# Tuning a nanobody against a cupin's strands and loops

A binder that covers exposed β-strands has to satisfy two kinds of chemistry at once: nonpolar side chains that favor burial, and polar groups that need new partners when their water is displaced. This site, on a cupin domain-containing protein from a Gemmatimonadota bacterium, mixed both with charged residues and neighboring loops. All structures and binding effects described here were computed, not measured.

Target sequence: MDHPISTPQHLAKLVDYQDGSVVSRVLFRGPGGTITLFAFAEGQGLSEHTNPNDAVVQILDGEVSIRIAETIHHVEEGGVLHLPPSVPHALLEGAPFKMLLTLLKVPPRED

Starting nanobody: QVQLQESGGGLVQAGGSLRLSCTVSGRTIGDLVIGWFRQAAGKGREFVAAMNVALGIAYHTDSVKGRFTISKDSAKNTMYLQMNSLKPEDTAVYYCAHGDGDLSFGRSSSYYNWGQGTQVTVSS

Modelled complex:
């Protein structure tokens, strides 16, 4: 079982940019969710999409504009933003950036 | 051993639609990145779209944004590529492939196993 964060690490150094591409690296995967690092080269973003789970984006290097529904949020290095479940969102193209994405799988509510 | 099988290709007039399927055996798609690539006659393999299934994150190349949509059916362990507003330049053999969560989405070298391909032909 390979756990790249079983010893202390510097997050932004765990992933490198690749020209013209988006690179991902899974840091942790479990039944409660995932933690994934991304490096977006210049001009790279993510098209509008939805996810049924909560996600939290933390910007580790650079900056990015994130559209959630009709609102654009500019997130600087060190910034954090919640992506609500089932709401369309996109990461807009621009300058390079690195982010940590935490996906939280929430069990159904007991009523 | 992971195996991928494309289906759904065919001949369609410009402006029409097709849905390609990529059925995966040997692993659940929920742990995979599934990518679609295409190769026109005499040309290299071109990235079309990919999805990290666990994260629900989809990435489409610029020439297909707004026209093509990648989606999944986890119960059937199948990925789909819905192709709308088809153009003659979309004519190609379409391949699906898989990688894991450590990859460069648009680079074919990041994908481990490939299907045999399905032909899409768009007539004017």
């Amino acid at each position: 079982m390979d756990h790249p964060i079983s010893t202390p690490q510097h997050l932004a150094k765990l992933v490198d940019y690749q020209d013209g591409s988006v690179v991902s690296r899974v840091l942790f995967r479990g039944p409660g969710g995932t933690i994934t690092l991304f490096a977006f080269a210049e001009g790279q973003g993510l098209s509008e999409h939805t996810n049924p789970n909560d996600a939290v984006v933390q910007i580790l290097d650079g900056e990015v504009s994130i559209r959630i529904a009709e609102t654009i949020h500019h997130v600087e290095e060190g910034g954090v933003l919640h992506l609500p479940p089932s709401v369309p969102h996109a990461l807009l193209e621009g300058a390079p950036f690195k982010m940590l994405l935490t996906l939280l799988k929430v069990p159904p509510r007991e009523d | 051993q992971v195996q991928l099988q494309e289906s759904g290709g065919g001949l369609v007039q410009a402006g029409g639609s097709l849905r390609l399927s990529c059925t995966v055996s040997g692993r659940t798609i929920g742990d995979l990145v599934i990518g679609w690539f295409r190769q026109a006659a005499g040309k290299g393999r071109e990235f079309v779209a990919a999805m990290n299934v666990a994260l629900g994150i989809a990435y489409h190349t610029d020439s297909v944004k707004g026209r093509f949509t990648i989606s999944k059916d986890s119960a059937k362990n199948t990925m789909y590529l819905q192709m709308n507003s088809l153009k003659p330049e979309d004519t190609a053999v379409y391949y699906c492939a898989h990688g894991d969560g450590d990859l460069s989405f648009g680079r074919s070298s990041s994908y481990y196993n490939w299907g045999q391909g399905t032909q899409v032909t768009v007539s004017s």

Numbering runs sequentially along each chain, without an antibody scheme. At the start, the binder's CDR2 loop lay against target Phe38 and its neighbors, while CDR3 made backbone hydrogen bonds along target Val22 to Val26. Each trial edited the baseline, the best design so far, and was compared with it.

## Trial 1

G56S+I57F had a positive predicted effect. Binder Ile57 had packed against target Phe38 and Leu46; Phe57 kept these and also reached His49, Met99 and Leu101. The broader ring plausibly covered this mostly nonpolar surface better. Binder Ser56, like the glycine, only grazed the target, but neither edit was tested alone. Both entered the baseline.

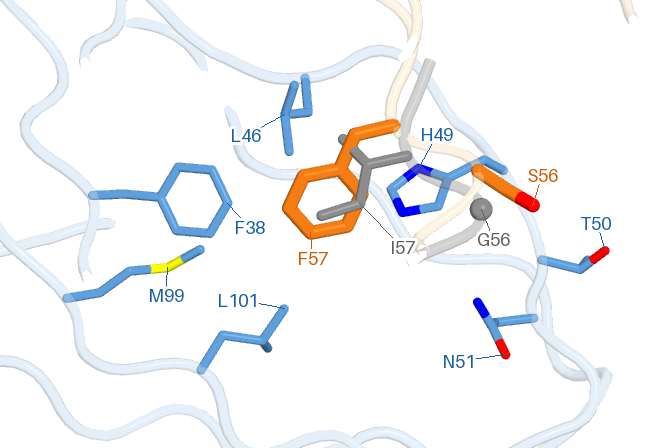
G56S+I57F near target Phe38, Leu46, His49 and Met99, with old side chains gray, new ones orange and target residues blue. Only one of the repeated predictions is pictured each time, with dashes for its possible hydrogen bonds; the text counts only contacts that most of the models share.

## Trial 2

For L55A+L103I, the predicted effect was neutral, and the baseline stood. Binder Leu55 had rested on target Phe38, Leu101 and Leu103 and bonded through its backbone to Asn51. Ala55 packed only against Thr36, but new contacts elsewhere, including with target Arg29 and Ser24, may have compensated. In CDR3, Ile103 preserved the backbone pairing with target Ser24.

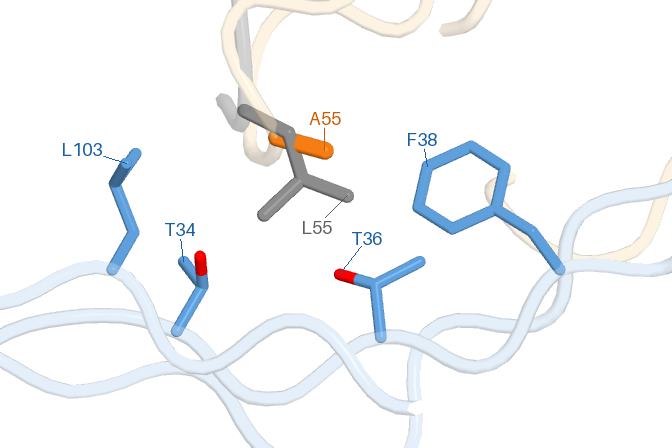
L55A near target Thr34, Thr36, Phe38 and Leu103, with the old binder laid onto the new pose.

## Trial 3

S104P produced a strongly negative predicted effect and was discarded. Binder Ser104 had hydrogen-bonded to target Gln18 and Ser21; with proline, the complex could not be modelled reliably. Proline restricts the backbone and lacks an amide hydrogen, so it may have distorted the stretch of CDR3 that paired with the target strand.

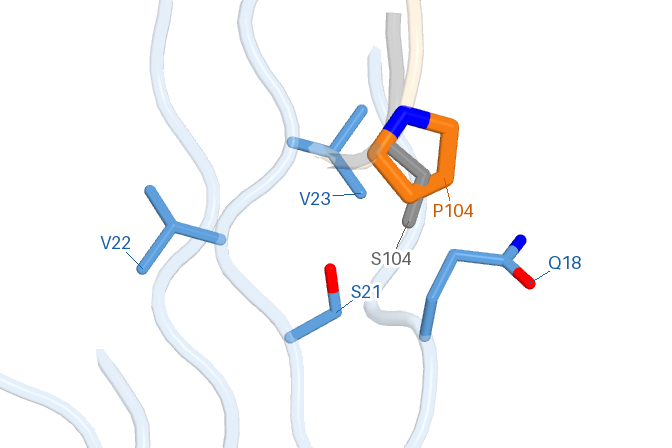
S104P beside target Gln18, Ser21, Val22 and Val23.

## Trial 4

The predicted effect of L55S+Y59N was negative, so neither edit was kept. Binder Ser55 merely brushed the nonpolar patch that leucine had covered, and Phe57 lost target His49 and Leu101. Binder Asn59 retained tyrosine's contact with target Val22 and hydrogen-bonded to Gln44. Small polar side chains probably suited these surfaces poorly, though their separate costs were unresolved.

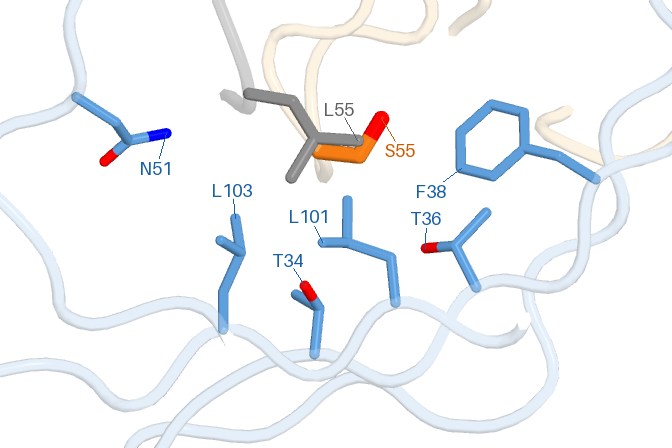
L55S near target Thr36, Phe38, Asn51, Leu101 and Leu103.

## Trial 5

L103M+S104I was about neutral in its predicted effect, leaving the baseline unchanged. Binder Met103 maintained the backbone pairing with target Ser24. Binder Ile104 traded serine's hydrogen bonds for packing against target Gln18 and Val23. Those bonds therefore seemed replaceable, which supported a backbone explanation for the proline result.

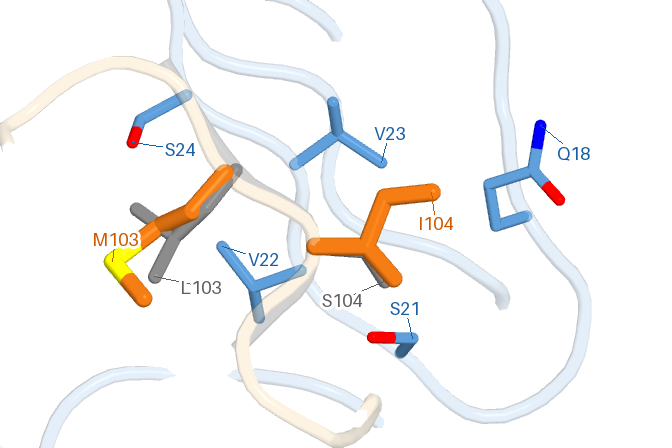
L103M+S104I along target Gln18, Ser21, Val23 and Ser24.

## Trial 6

With F57Y+G101S, the predicted effect was sharply negative, and the pair was dropped. No trustworthy structure emerged. Binder Phe57 had occupied the patch around target Phe38 and Met99, where a hydroxyl might lack a partner. Binder Gly101 had bonded through its backbone to target Ser24, where a side chain might interfere. Either edit could have been responsible.

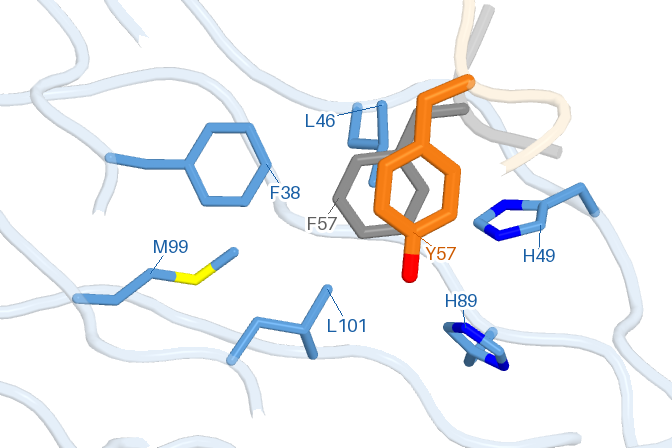
F57Y among target Phe38, Leu46, His49, Met99 and Leu101.

## Trial 7

Y59H+L103A gave a negative predicted effect and was set aside. Binder Tyr59 had packed against target Val22, and binder Leu103 had paired with Ser24. The variant's placement was too uncertain for contacts to explain the loss, although histidine offers less nonpolar surface and alanine favors strands less than leucine does.

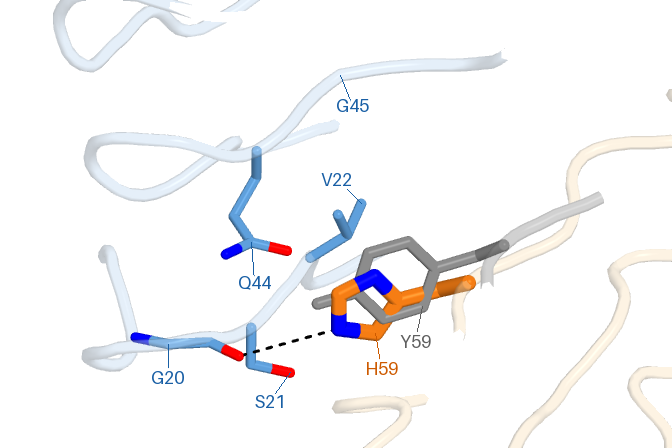
Y59H near target Gly20, Val22 and Gln44.

## Trial 8

L55F+D102N was not adopted, as its predicted effect was negative. Binder Phe55 kept leucine's contacts and added target Thr36. Binder Asn102, like aspartate, packed against target Arg25 and bonded to the Val26 backbone. The contacts left the decline unexplained; a crowded ring or a lost charge was possible.

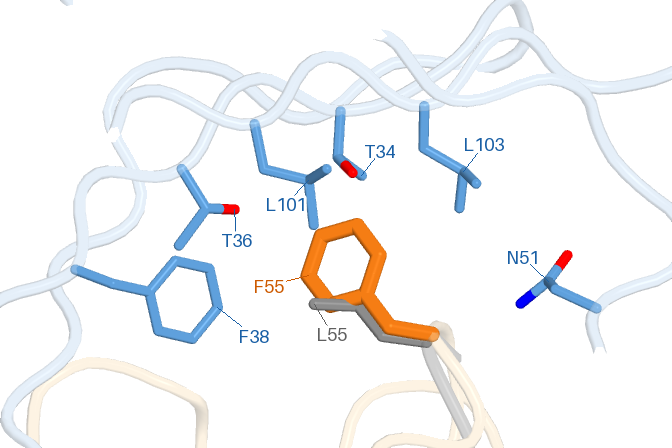
L55F against target Thr36, Phe38, Leu101 and Leu103.

## Trial 9

The predicted effect was positive for D102S+S104N, which became part of the baseline. Binder Ser102 kept the bond to the target's Val26 backbone and exchanged packing on Arg25 for a hydrogen bond to Asp2. Binder Asn104 gave up target Gln18, kept Ser21 and packed against Val23. Removing a negative charge near target Asp2 might have helped, but Asn102 had also done so without a gain in trial 8, and the credit remained shared.

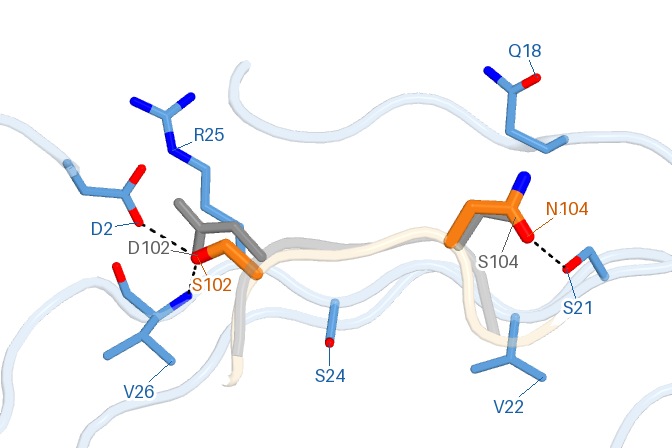
D102S+S104N near target Asp2, Ser21, Arg25 and Val26.

## Trial 10

Y59F, a single edit, had a positive predicted effect and was carried forward. Binder Tyr59 had hydrogen-bonded to target Gln44 and the Gly20 backbone. Without the hydroxyl, the ring stayed on Val22 and settled against Phe40 and Leu46. Nonpolar burial apparently outweighed the lost bonds, which must compete with water at a protein surface.

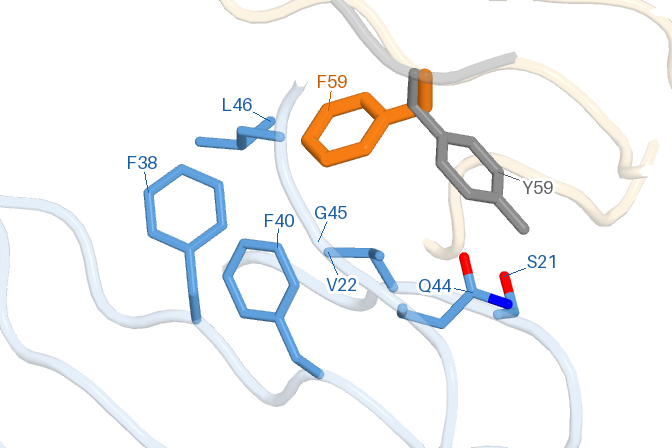
Y59F near target Val22, Phe40, Gln44 and Leu46.

## Trial 11

For A54E+A58P, the predicted effect was positive, and both edits joined the baseline. Binder Glu54 kept alanine's backbone bond to target Asn51 and formed salt bridges with Arg29 and Lys105. Binder Pro58 packed against target His49, whereas alanine had only skimmed Leu46 and Ser47. Charge pairing and a stiffer CDR2 were both plausible contributors.

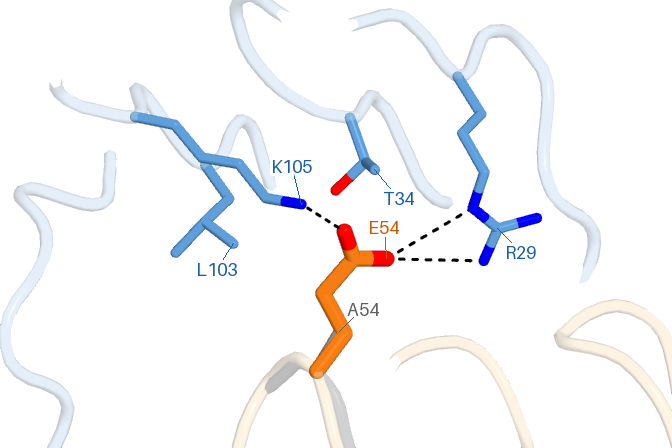
A54E near target Arg29, Thr34, Leu103 and Lys105.

## Trial 12

A large negative predicted effect followed L55Q+G101W, and the baseline was retained. Binder Gln55 hydrogen-bonded to target Thr36 but lost leucine's packing on target Phe38 and Leu103. Binder Trp101 kept the backbone bond to target Ser24 and added bulk against Val26, Arg29 and Thr34. Binder Glu54 lost its salt bridge to Arg29, suggesting that the added contacts displaced better ones.

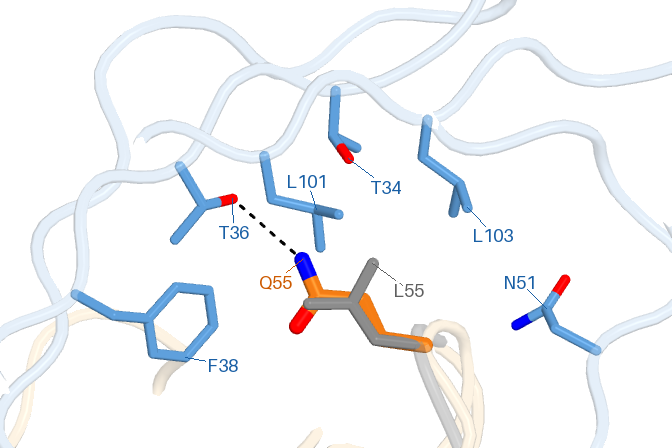
L55Q near target Thr36, Phe38, Leu101 and Leu103.

## Trial 13

E54Y was negative in its predicted effect and was not kept. Binder Tyr54 packed against target Arg29, Thr34, Leu103 and Lys105, but the salt bridges and the backbone bond to Asn51 disappeared. This isolated edit suggested that the basic patch was better served by an opposite charge than by a large ring.

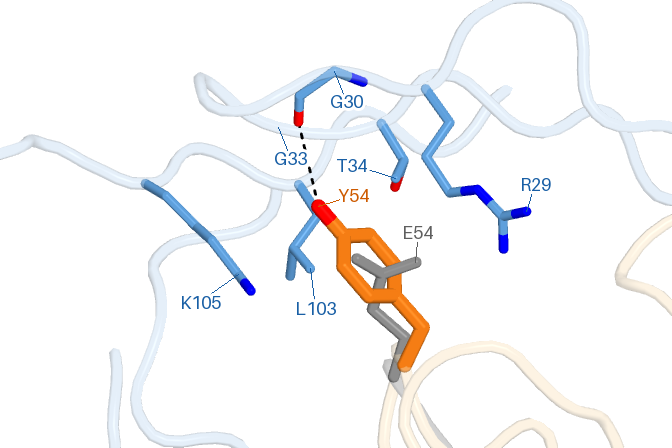
E54Y beside target Arg29, Thr34, Leu103 and Lys105.

## Trial 14

The predicted effect of P58L+G101V was strongly negative, and both edits were discarded. Binder Leu58 left proline's contact with target His49 to pack and pair backbones with Ser47. Binder Val101 kept the Ser24 bond and touched target Val26. These contacts did not explain the drop, though replacing proline and glycine could have changed the shapes both loops preferred.

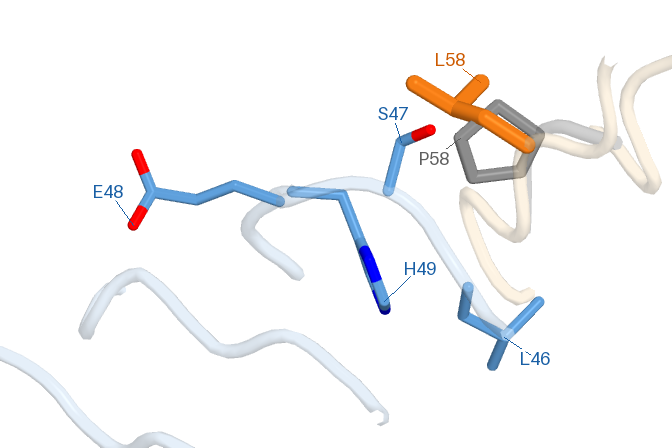
P58L beside target Leu46, Ser47, Glu48 and His49.

## Trial 15

P58A+S102D restored two starting residues, with a negative predicted effect, so the baseline held. Binder Ala58 lost the packing against target His49. Binder Asp102 made the same contacts with target Arg25 and Val26 that serine made in this baseline. The result supported keeping Pro58 and Ser102 together without showing which mattered more.

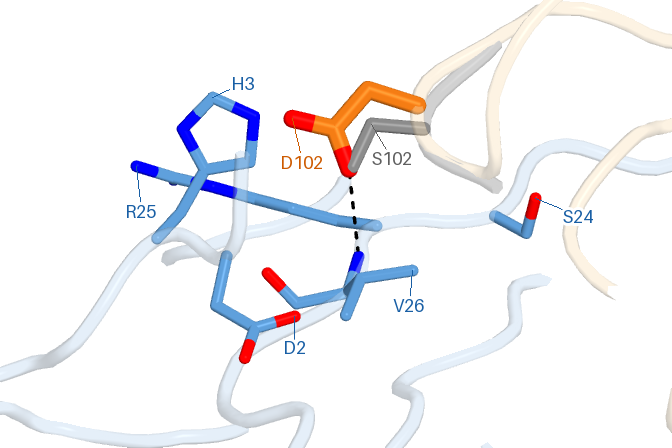
S102D near target Asp2, Ser24, Arg25 and Val26.

## Trial 16

F59L+L103Y was dropped after a markedly negative predicted effect. Binder Leu59 still touched target Val22 and Leu46 but no longer reached Phe40. Binder Tyr103 kept its pairing with target Ser24, yet binder Gly101 and Gly106 lost their backbone bonds to Ser24 and Ser21. Thinner packing and a disturbed CDR3 could both have contributed.

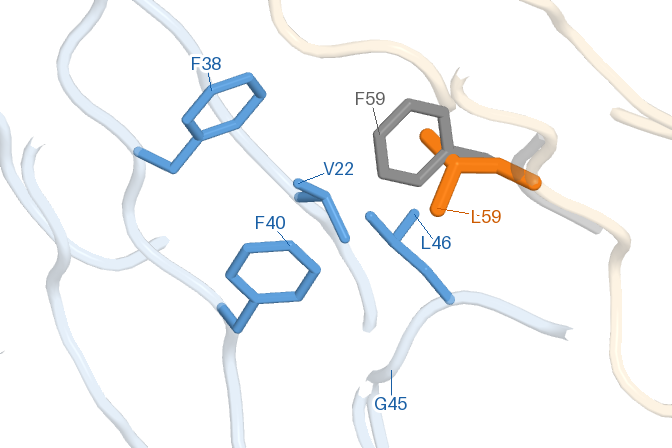
F59L near target Val22, Phe38, Phe40 and Leu46.

## Trial 17

For L55Y+P58K, the predicted effect was large and negative, leaving the baseline in place. Binder Tyr55 kept leucine's contacts and added hydrogen bonds to target Thr36 and the Thr34 backbone. Binder Lys58 lost proline's packing on target His49 and made little other contact. The new bonds evidently did not offset the cost, perhaps from losing proline or crowding position 55.

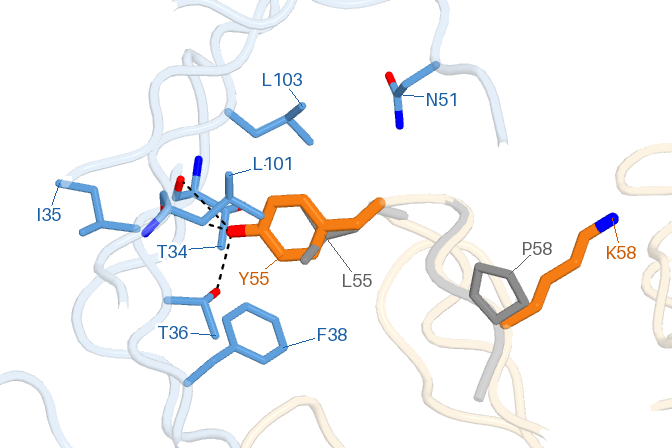
L55Y+P58K near target Thr34, Thr36, Phe38 and Leu103.

## Trial 18

F59Y+L103P had a strongly negative predicted effect and was not carried forward. Binder Tyr59 returned to target Gly20 and Gln44, giving up Phe40 and Leu46. Binder Pro103 retained a backbone bond to target Ser24 but could no longer donate one, and binder Gly101 lost its own bond there. Trial 10 had already favored Phe59, and proline probably compounded the loss.

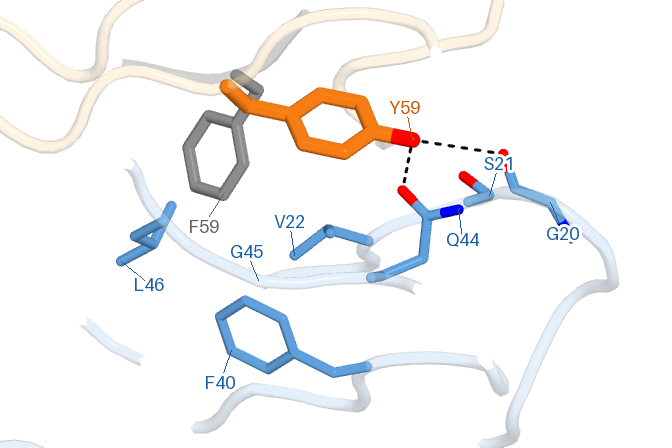
F59Y near target Gly20, Val22, Phe40, Gln44 and Leu46.

## The resulting design

The best design was the baseline established in trial 11, carrying A54E+G56S+I57F+A58P+Y59F+D102S+S104N. Its predicted effect relative to the start was strongly positive, and its interface was modelled with confidence.

Final nanobody: QVQLQESGGGLVQAGGSLRLSCTVSGRTIGDLVIGWFRQAAGKGREFVAAMNVELSFPFHTDSVKGRFTISKDSAKNTMYLQMNSLKPEDTAVYYCAHGDGSLNFGRSSSYYNWGQGTQVTVSS

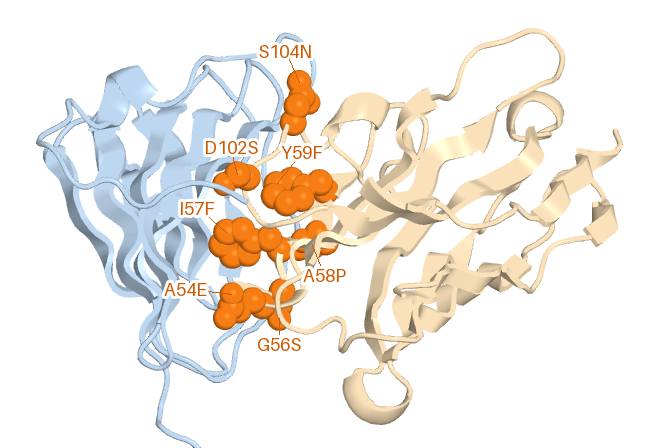
The whole final complex, with the target pale blue, the binder pale orange and side chains differing from the start shown as orange spheres.

## What this target wants from a binder

The predictions favored a nonpolar CDR2 face with a charged edge. Binder Phe57 covered target Phe38, Leu46, His49, Met99 and Leu101, while Phe59 covered Val22, Phe40 and Leu46. Leucine suited binder position 55, although alanine was tolerated in one pairing. Binder Glu54 matched target Arg29 and Lys105, and Pro58 rested on His49. Framework Lys65 kept its salt bridge to target Glu93 but was never varied.

In CDR3, the predictions favored preserving the backbone bonds from binder Gly101, Leu103, Phe105 and Gly106 to target Ser21, Val22 and Ser24. Binder position 103 tolerated isoleucine or methionine, and the small, neutral polar pair Ser102 and Asn104 was preferred.

The clearest things to avoid, from single edits, were proline at binder position 104 and tyrosine at 54 or 59. Paired edits also argued, less directly, against replacing Gly101 or Pro58, placing polar or aromatic residues at 55, or putting alanine, tyrosine or proline at 103. Extra contacts did not reliably improve predicted binding when they came at the expense of nonpolar packing, charge pairing or backbone bonds.